# Mutating a nanobody against the ribosomal silencing factor RsfS

Target sequence: MLASFCAKITEEKLAHEVLILNLTEIEVSPSDYFVICSCDSDVQIAAVVDEIMFECRESDIKKPRVEGLKGGTWVILDFFDVVVHVMHKKARDFYKLEKLWGDAVFSKLSKSGRTITIKNDELKSLLM

Starting nanobody: EVQLVESGGGLVQAGGSLRLSCVASGITLSPLLNAWYRQPPGNERDWVATIYPVITRYADSVKGRFTVSRDNAKNTLYLQMNSLEPEDTATYYCWDRYNQIWGQGTLVTVSS

Backbone model:
């Protein structure tokens, strides 16, 4: 699954607050999945982007369209069906992108790399 | 009352240009995410463009011809449409994700 593939790479590059949002139940969503992660610096953002691009090449995955890299605070990798949001932590906290899509199905990665759906009190806390 | 109102639609010859406006009232347009969608006659609503604070994203069918922009001072979202083709004929809707509301739509008809 492309979304979990990208999410694993962001964690390997030490991004944090990594979420997978399933938008497929949302009627007019512009994509099927978002991956959202937080980075501490523009250098780390660039490193995450570079690693995703490298791993796509090595796995014969069509490269995404990359936008926002020169700004250094919020970059997207647009695979059409999957959009990866690589955000500086300050932009993540200010815009609260995950709240905007609160009707999505939220998942995270376990320590073993498995996708775990976020439910109940954890979901409520995340969307507060 | 919160609402979005589109305007600027009309009849235009192929190759022409139109500028659509979407004015928000009762709320401030979200600085995070706004979008344009269109519904061709007899078809489902299709995504056209999305604007984020620092980036824009376009459907392949309109990239290079359409430009989305936002004027926060006027609380207005714009869609500049150039090099219009008959296939662009549709009712165009603006959408604000934060408030989960749609505009009424504005009809664009492109004739050959």
């Amino acid at each position: 699954m492309l979304a979990s593939f990208c999410a694993k790479i962001t964690e390997e590059k030490l991004a944090h607050e990594v979420l997978i949002l399933n938008l497929t139940e949302i009627e007019v969503s512009p994509s099927d999945y978002f991956v959202i992660c937080s980075c501490d610096s523009d250098v780390q953002i660039a490193a995450v982007v570079d690693e995703i691009m490298f791993e796509c090449r090595e796995s014969d995955i069509k490269k995404p369209r990359v936008e926002g890299l020169k700004g250094g605070t919020w970059v997207i990798l647009d695979f059409f069906d999957v959009v990866v949001h690589v955000m500086h932590k300050k932009a993540r906290d200010f815009y609260k992108l995950e709240k905007l899509w609160g009707d999505a199905v939220f998942s995270k990665l376990s320590k073993s790399g498995r996708t775990i759906t976020i439910k109940n009190d954890e979901l409520k806390s995340l969307l507060m | 009352e919160v609402q979005l109102v589109e305007s600027g639609g009309g009849l235009v010859q192929a190759g022409g240009s139109l500028r659509l406006s979407c004015v928000a009232s009762g709320i401030t347009l979200s600085p995070l995410l706004n979008a344009w969608y269109r519904q061709p006659p007899g078809n489902e609503r299709d995504w056209v463009a999305t604007i984020y604070p620092v980036i824009t994203r376009y459907a392949d069918s309109v990239k290079g011809r359409f430009t989305v922009s936002r004027d926060n001072a006027k609380n207005t979202l714009y869609l500049q449409m150039n090099s219009l083709e008959p296939e662009d004929t549709a009712t165009y809707y603006c959408w604000d994700r934060y408030n989960q509301i749609w505009g009424q739509g504005t009809l664009v008809t492109v004739s050959s």

The site on RsfS spans strands (Phe34, Glu67, Leu69, Trp74, Ile76, Asp78, Val83, His85), a helical patch (Tyr95, Leu97, Leu100, Trp101) and loops (Ile26, Glu27, Val28, Pro30, Phe80). Numbering runs sequentially along each chain, without an antibody scheme.

All structures and binding outcomes here are computer predictions, not measurements. Each variant mutates the incumbent, the best nanobody so far, and its mutations carry forward only if it takes the incumbent's place.

## 1. Tyr52→Arg + Tyr58→His

In the binder's CDR2, Tyr52 rests against target Trp74 and His85, while Tyr58 grazes target Arg65. What happens when both change?

Prediction: The variant is a poorer predicted binder, with no reliable pose. Burying a charge among aromatic rings may be costly, but neither mutation is tested alone.

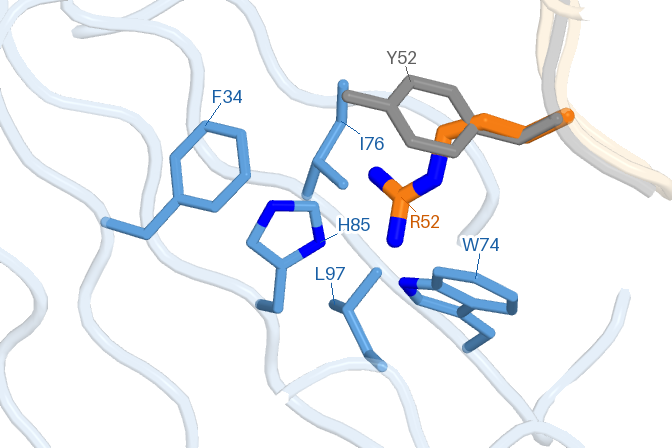
Tyr52→Arg near target Trp74 and His85, with the old side chain gray, the new one orange and target residues blue. Throughout, dashed lines are the polar contacts of just the one model drawn; the text follows the consensus of the predictions, so the two can differ.

## 2. Leu33→Val + Pro53→Val

Binder Leu33, in CDR1, touches target Leu100 and Trp101; binder Pro53, in CDR2, touches target Trp74 and Tyr95. How do two valines fare?

Prediction: This far better predicted binder becomes the incumbent. Val33 keeps the same partners, while Val53 meets target Leu69, Trp74 and Ile76. The pose shifts, bringing binder Trp47 onto target Glu27 and Val28, and binder Thr50 into a hydrogen bond with the Val28 backbone. The pair may let the nanobody settle more snugly onto the hydrophobic surface.

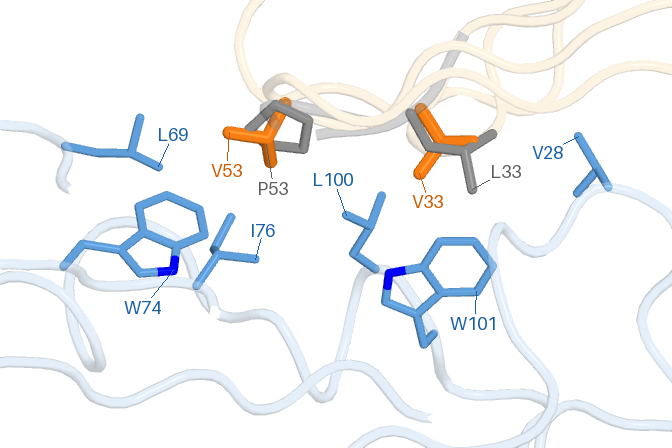
Leu33→Val + Pro53→Val with target Leu69, Trp74, Ile76, Leu100 and Trp101.

## 3. Tyr52→Val

Binder Tyr52 now sits among target Pro30, Phe34, His85 and Trp101, hydrogen-bonding to His85. What does valine do here?

Prediction: It makes a far poorer predicted binder that cannot be placed with confidence. Valine lacks the hydroxyl and is probably too short to fill the pocket.

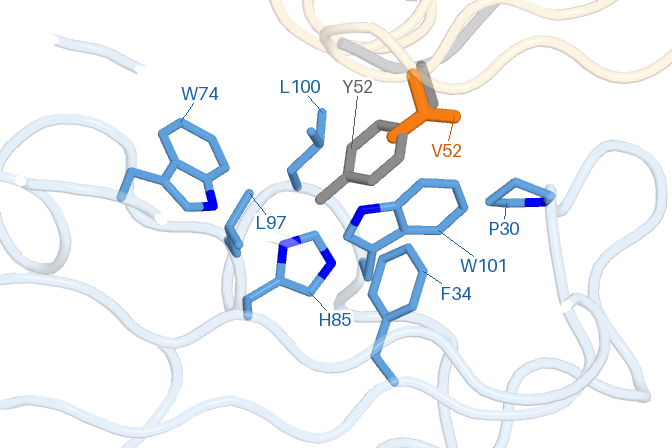
Tyr52→Val among target Pro30, Phe34, His85 and Trp101.

## 4. Tyr52→Gly

What if binder Tyr52, lodged against target Phe34 and His85, has its side chain removed?

Prediction: The result is again a far poorer predicted binder of uncertain pose. Glycine presumably empties the pocket and may loosen CDR2.

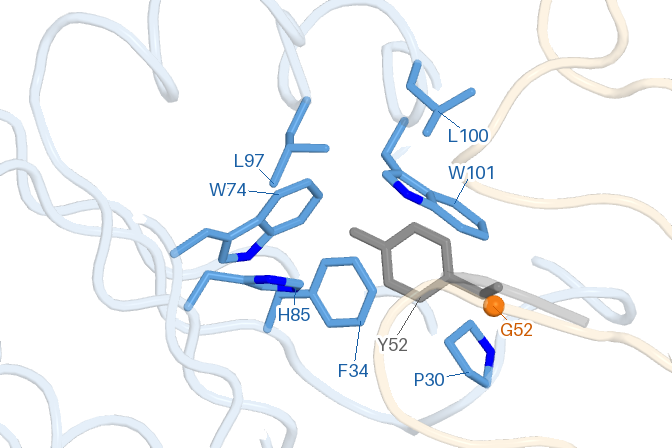
Tyr52→Gly among target Pro30, Phe34, His85 and Trp101.

## 5. Arg57→Gly

Binder Arg57, in CDR2, forms a salt bridge with target Asp78 and lies against target Pro30 and Phe80, hydrogen-bonding to both backbones. How does glycine compare?

Prediction: The variant is a far poorer predicted binder. Gly57 only brushes Pro30, and binder Ile55 trades contact with Asp78 for Pro30. Losing arginine's polar network is the likely cause.

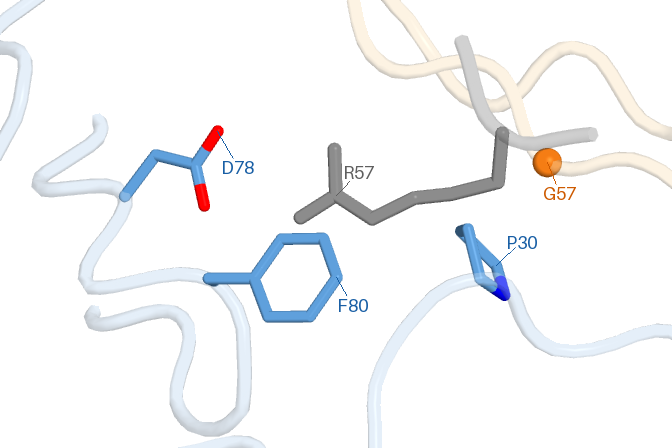
Arg57→Gly beside target Pro30, Asp78 and Phe80.

## 6. Val33→Ala

Binder Val33 contacts target Leu100 and Trp101. What comes of trimming it to a methyl group?

Prediction: A better predicted binder results, and it is the new incumbent. Ala33 keeps only Trp101, and binder Val53 leaves target Leu69. These lost contacts do not explain the gain, though a smaller residue may relieve crowding.

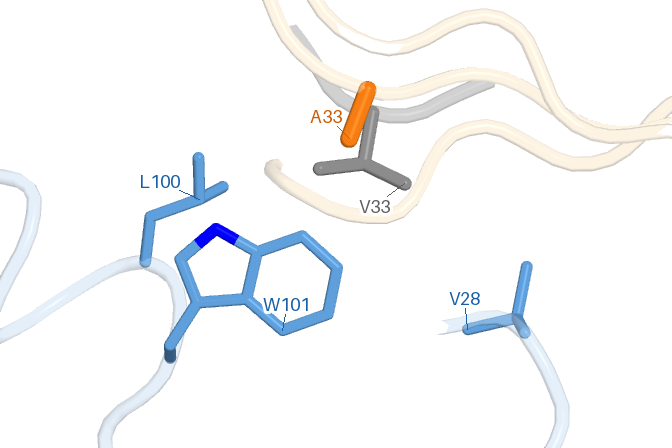
Val33→Ala near target Val28, Leu100 and Trp101.

## 7. Arg57→Tyr

Binder Arg57 links target Asp78 with the backbones of Pro30 and Phe80. How does an aromatic ring serve there?

Prediction: Tyrosine gives a poorer predicted binder. It lies along target Val28, Ser29 and Pro30, while binder Thr50 loses its hydrogen bond to Val28. Ring packing seems to repay only part of the lost polar bonding.

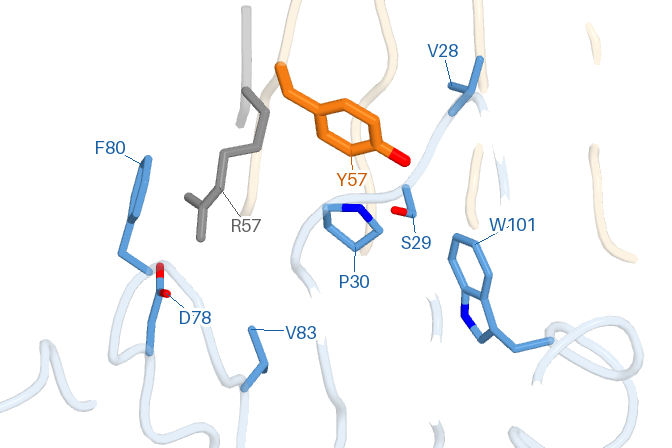
Arg57→Tyr with target Val28, Ser29, Pro30, Asp78 and Phe80.

## 8. Tyr52→Asn

Binder Tyr52 both packs against target His85 and hydrogen-bonds to it. What does a small amide offer?

Prediction: This is a far poorer predicted binder, without a dependable pose. The ability to hydrogen-bond apparently cannot replace the ring's reach and bulk.

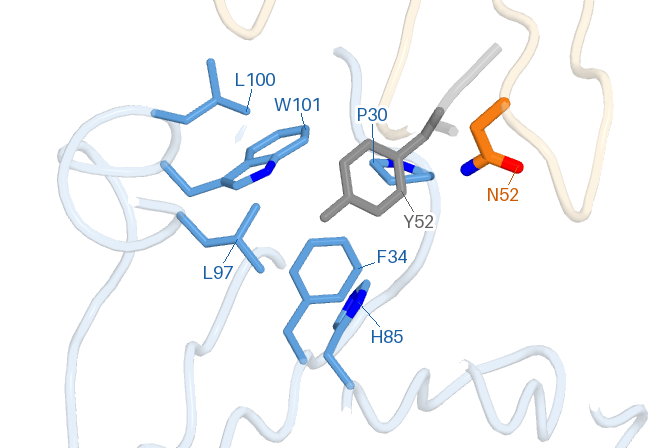
Tyr52→Asn among target Pro30, Phe34, His85 and Trp101.

## 9. Ile55→Lys + Arg57→Ile

Binder Ile55, in CDR2, touches target Val83 and Asp78, the salt-bridge partner of binder Arg57. What if the positive charge moves to position 55?

Prediction: The swap yields a far poorer predicted binder. Yet Lys55 takes over the salt bridge and the backbone bonds to target Pro30 and Phe80, and Ile57 touches Pro30. Packing against Val83 disappears, and binder Thr50 and Trp95 leave target Val28, suggesting that the same polar partners are not enough without the surrounding fit.

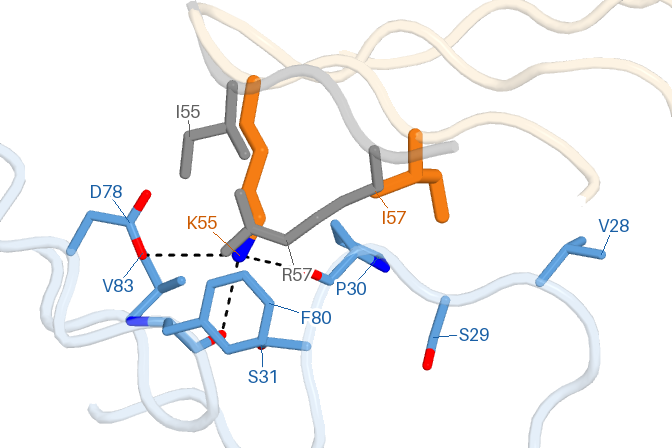
Ile55→Lys + Arg57→Ile with target Pro30, Asp78, Phe80 and Val83.

## 10. Ala35→Leu + Tyr98→Glu

Binder Ala35, in CDR1, scarcely reaches target Val28; binder Tyr98, in CDR3, leans on target Leu100. What do leucine and glutamate bring?

Prediction: Together they make a better predicted binder, which becomes the incumbent. Leu35 packs against Val28, and Glu98 retains Leu100. Binder Arg97 gains a hydrogen bond to the Val28 backbone as binder Thr50 and Trp95 let go of that residue. Binder Leu32 and Ile55 also reach target Leu97 and Ile76, respectively. Fuller hydrophobic packing may be responsible, but the credit cannot be divided.

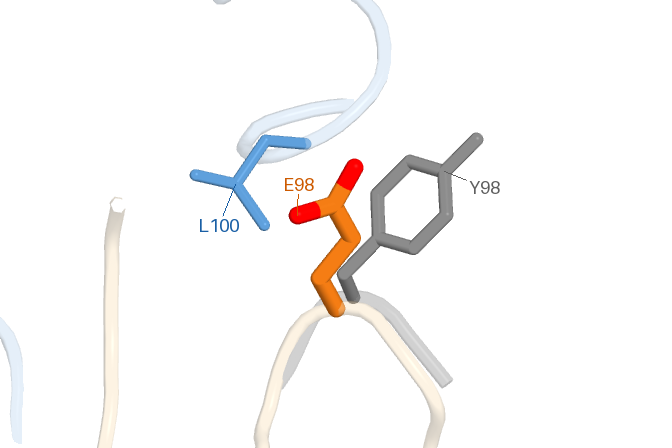
Tyr98→Glu beside target Leu100.

## 11. Ile55→Leu

Binder Ile55 lies across target Ile76, Asp78 and Val83. Does its branching matter?

Prediction: The variant is a comparable predicted binder, so the incumbent keeps Ile55. Leucine touches the same residues, suggesting that either shape suits these strands.

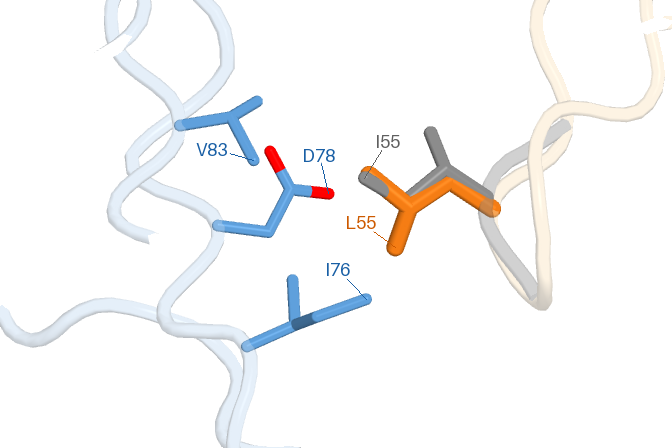
Ile55→Leu against target Ile76, Asp78 and Val83.

## 12. Leu32→Tyr + Val53→Thr

Binder Leu32, in CDR1, meets target Leu97 and Leu100; binder Val53 meets target Trp74 and Ile76. How do hydroxyl-bearing replacements fare?

Prediction: They produce a far poorer predicted binder. Tyr32 lies against target Trp74 and Tyr95, which Thr53 only skims. The pose shifts, taking binder Leu35 and Trp47 off target Val28. Bulk at 32, polarity at 53 or both could be to blame.

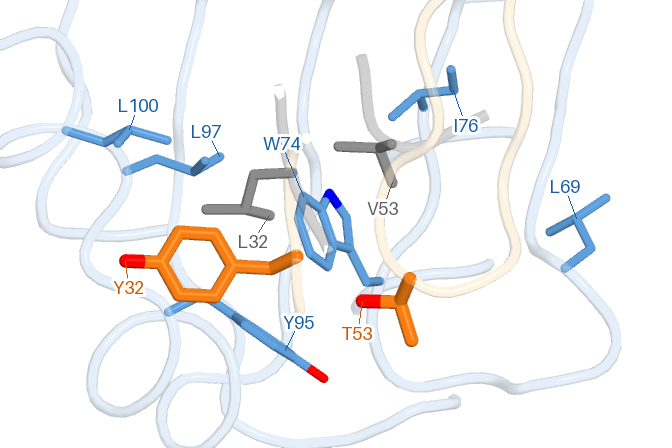
Leu32→Tyr + Val53→Thr with target Trp74, Ile76, Tyr95, Leu97 and Leu100.

## 13. Leu32→His + Ile55→Leu

Binder Leu32 rests on target Leu97 and Leu100, and binder Ile55 on target Ile76, Asp78 and Val83. What follows from changing both?

Prediction: The variant is a far poorer predicted binder. His32 hardly reaches Leu100, Leu55 just grazes Ile76, and binder Tyr52 loses its hydrogen bond to target His85. Since Ile55→Leu alone is neutral, the likelier cause is a polar histidine facing leucines.

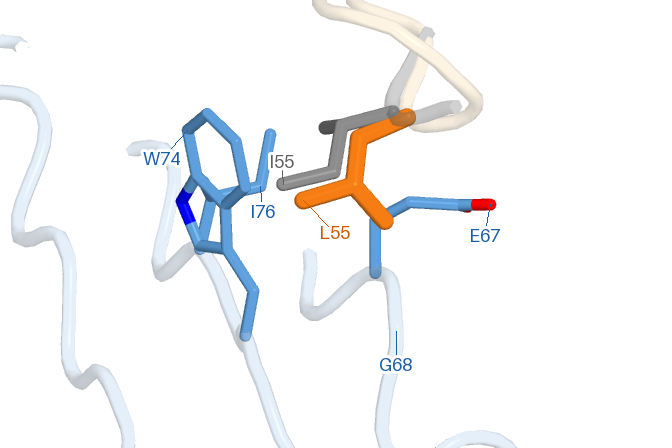
Ile55→Leu near target Glu67, Trp74 and Ile76.

## 14. Tyr52→Phe + Arg57→Leu

Binder Tyr52 hydrogen-bonds to target His85, and binder Arg57 pairs with target Asp78. What if both become nonpolar?

Prediction: A far poorer predicted binder emerges, with no trustworthy pose. Lost polar bonds are the probable reason, but other Arg57 replacements hurt on their own, so the value of the tyrosine hydroxyl remains unknown.

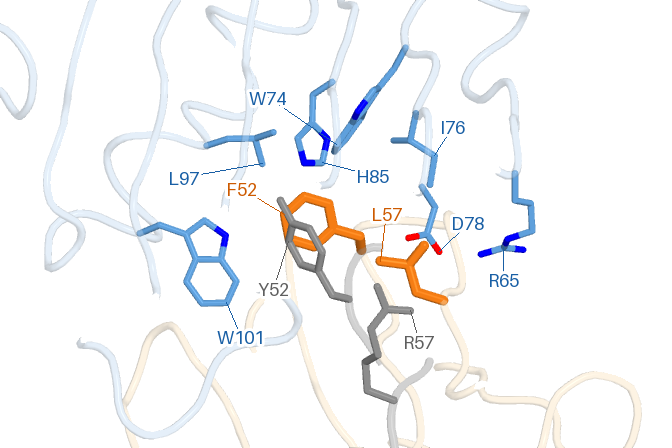
Tyr52→Phe + Arg57→Leu with target Trp74, Asp78, His85 and Trp101.

## 15. Val53→Trp + Arg57→Leu

Binder Val53 touches target Trp74 and Ile76, while binder Arg57 engages target Pro30, Asp78 and Phe80. How do tryptophan and leucine compare?

Prediction: This pair makes a far poorer predicted binder whose placement is unresolved. Removing arginine could suffice, although tryptophan may also crowd the strands.

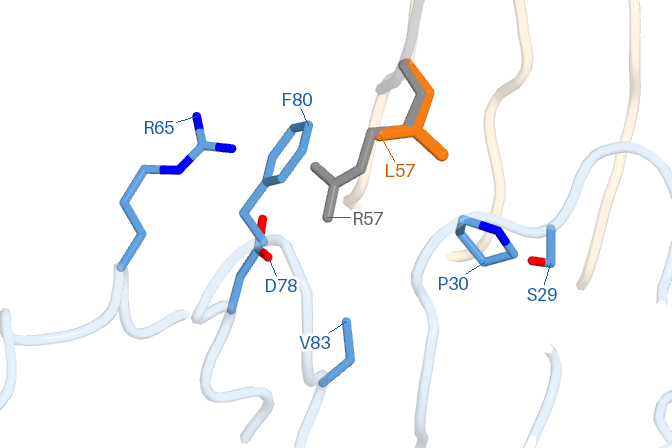
Arg57→Leu near target Pro30, Asp78 and Phe80.

## 16. Leu32→Met + Val53→Met

Binder Leu32 contacts target Leu97 and Leu100, and binder Val53 contacts target Trp74 and Ile76. What do flexible methionines change?

Prediction: The outcome is a far poorer predicted binder. Met32 exchanges Leu97 for target Tyr95, and Met53 adds target Leu69. Hydrogen bonds vanish between binder Tyr52 and target His85, and between binder Arg97 and target Val28. The longer chains may nudge these anchors out of place.

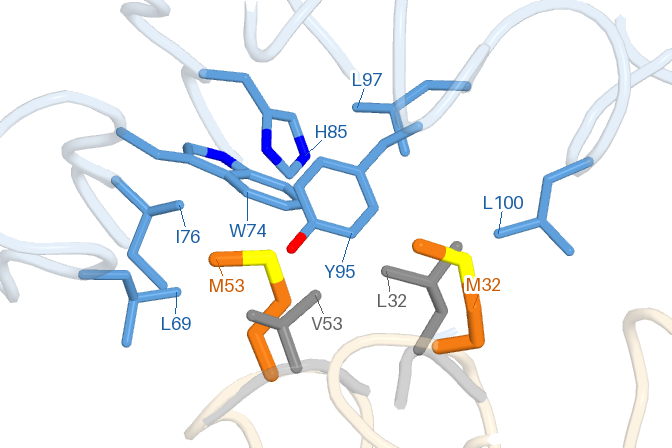
Leu32→Met + Val53→Met with target Leu69, Trp74, Tyr95 and Leu100.

## 17. Leu32→Met + Val54→Ile

Binder Leu32 sits on target Leu97 and Leu100; binder Val54, in CDR2, touches target Glu67. What does lengthening both do?

Prediction: It gives a poorer predicted binder. Ile54 stays on Glu67, whereas Met32 moves to target Trp74 and Tyr95. Leaving the leucine patch is a plausible cost, though neither mutation is isolated.

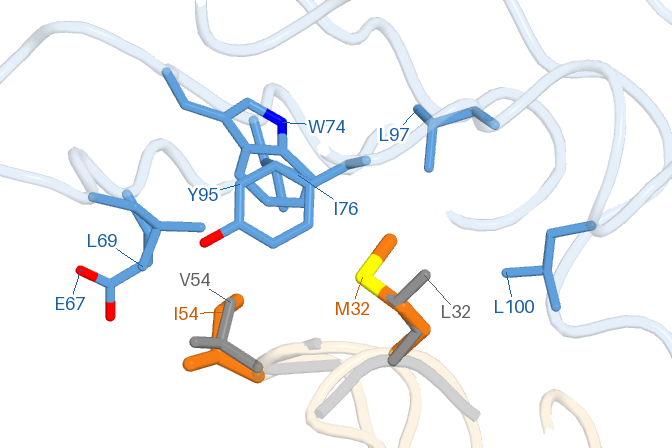
Leu32→Met + Val54→Ile with target Glu67, Trp74, Tyr95, Leu97 and Leu100.

## What RsfS wants from a binder

The best design is variant 10, a far better predicted binder than the start, with a confidently modelled interface. It carries Leu33→Ala + Ala35→Leu + Pro53→Val + Tyr98→Glu.

Final nanobody: EVQLVESGGGLVQAGGSLRLSCVASGITLSPLANLWYRQPPGNERDWVATIYVVITRYADSVKGRFTVSRDNAKNTLYLQMNSLEPEDTATYYCWDRENQIWGQGTLVTVSS

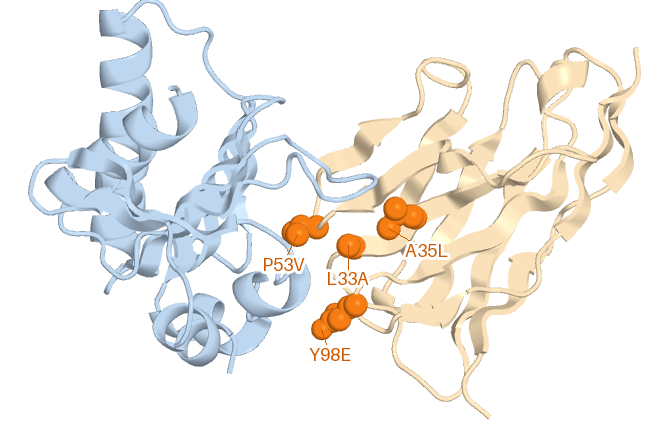
The final complex, with RsfS pale blue, the nanobody pale orange and side chains that differ from the start as orange spheres.

The predictions favor two CDR2 anchors. Tyrosine at binder position 52 fills the pocket of target Pro30, Phe34, His85 and Trp101. Arginine at 57 ties target Asp78 to the nearby loop backbones.

Around them, the favored binder side chains are aliphatic and of modest size: leucine at 32 on target Leu97 and Leu100, alanine at 33, valine at 53 on target Trp74 and Ile76, and isoleucine or leucine at 55. Binder Leu35, Trp47 and Arg97 hold target Val28, although the benefit of Leu35 is seen only alongside binder Glu98.

The predictions argue against shrinking binder Tyr52 and against removing or relocating the charge of Arg57. Less certainly, because the evidence comes from paired mutations, they disfavor longer, bulkier or more polar side chains at binder positions 32 and 53.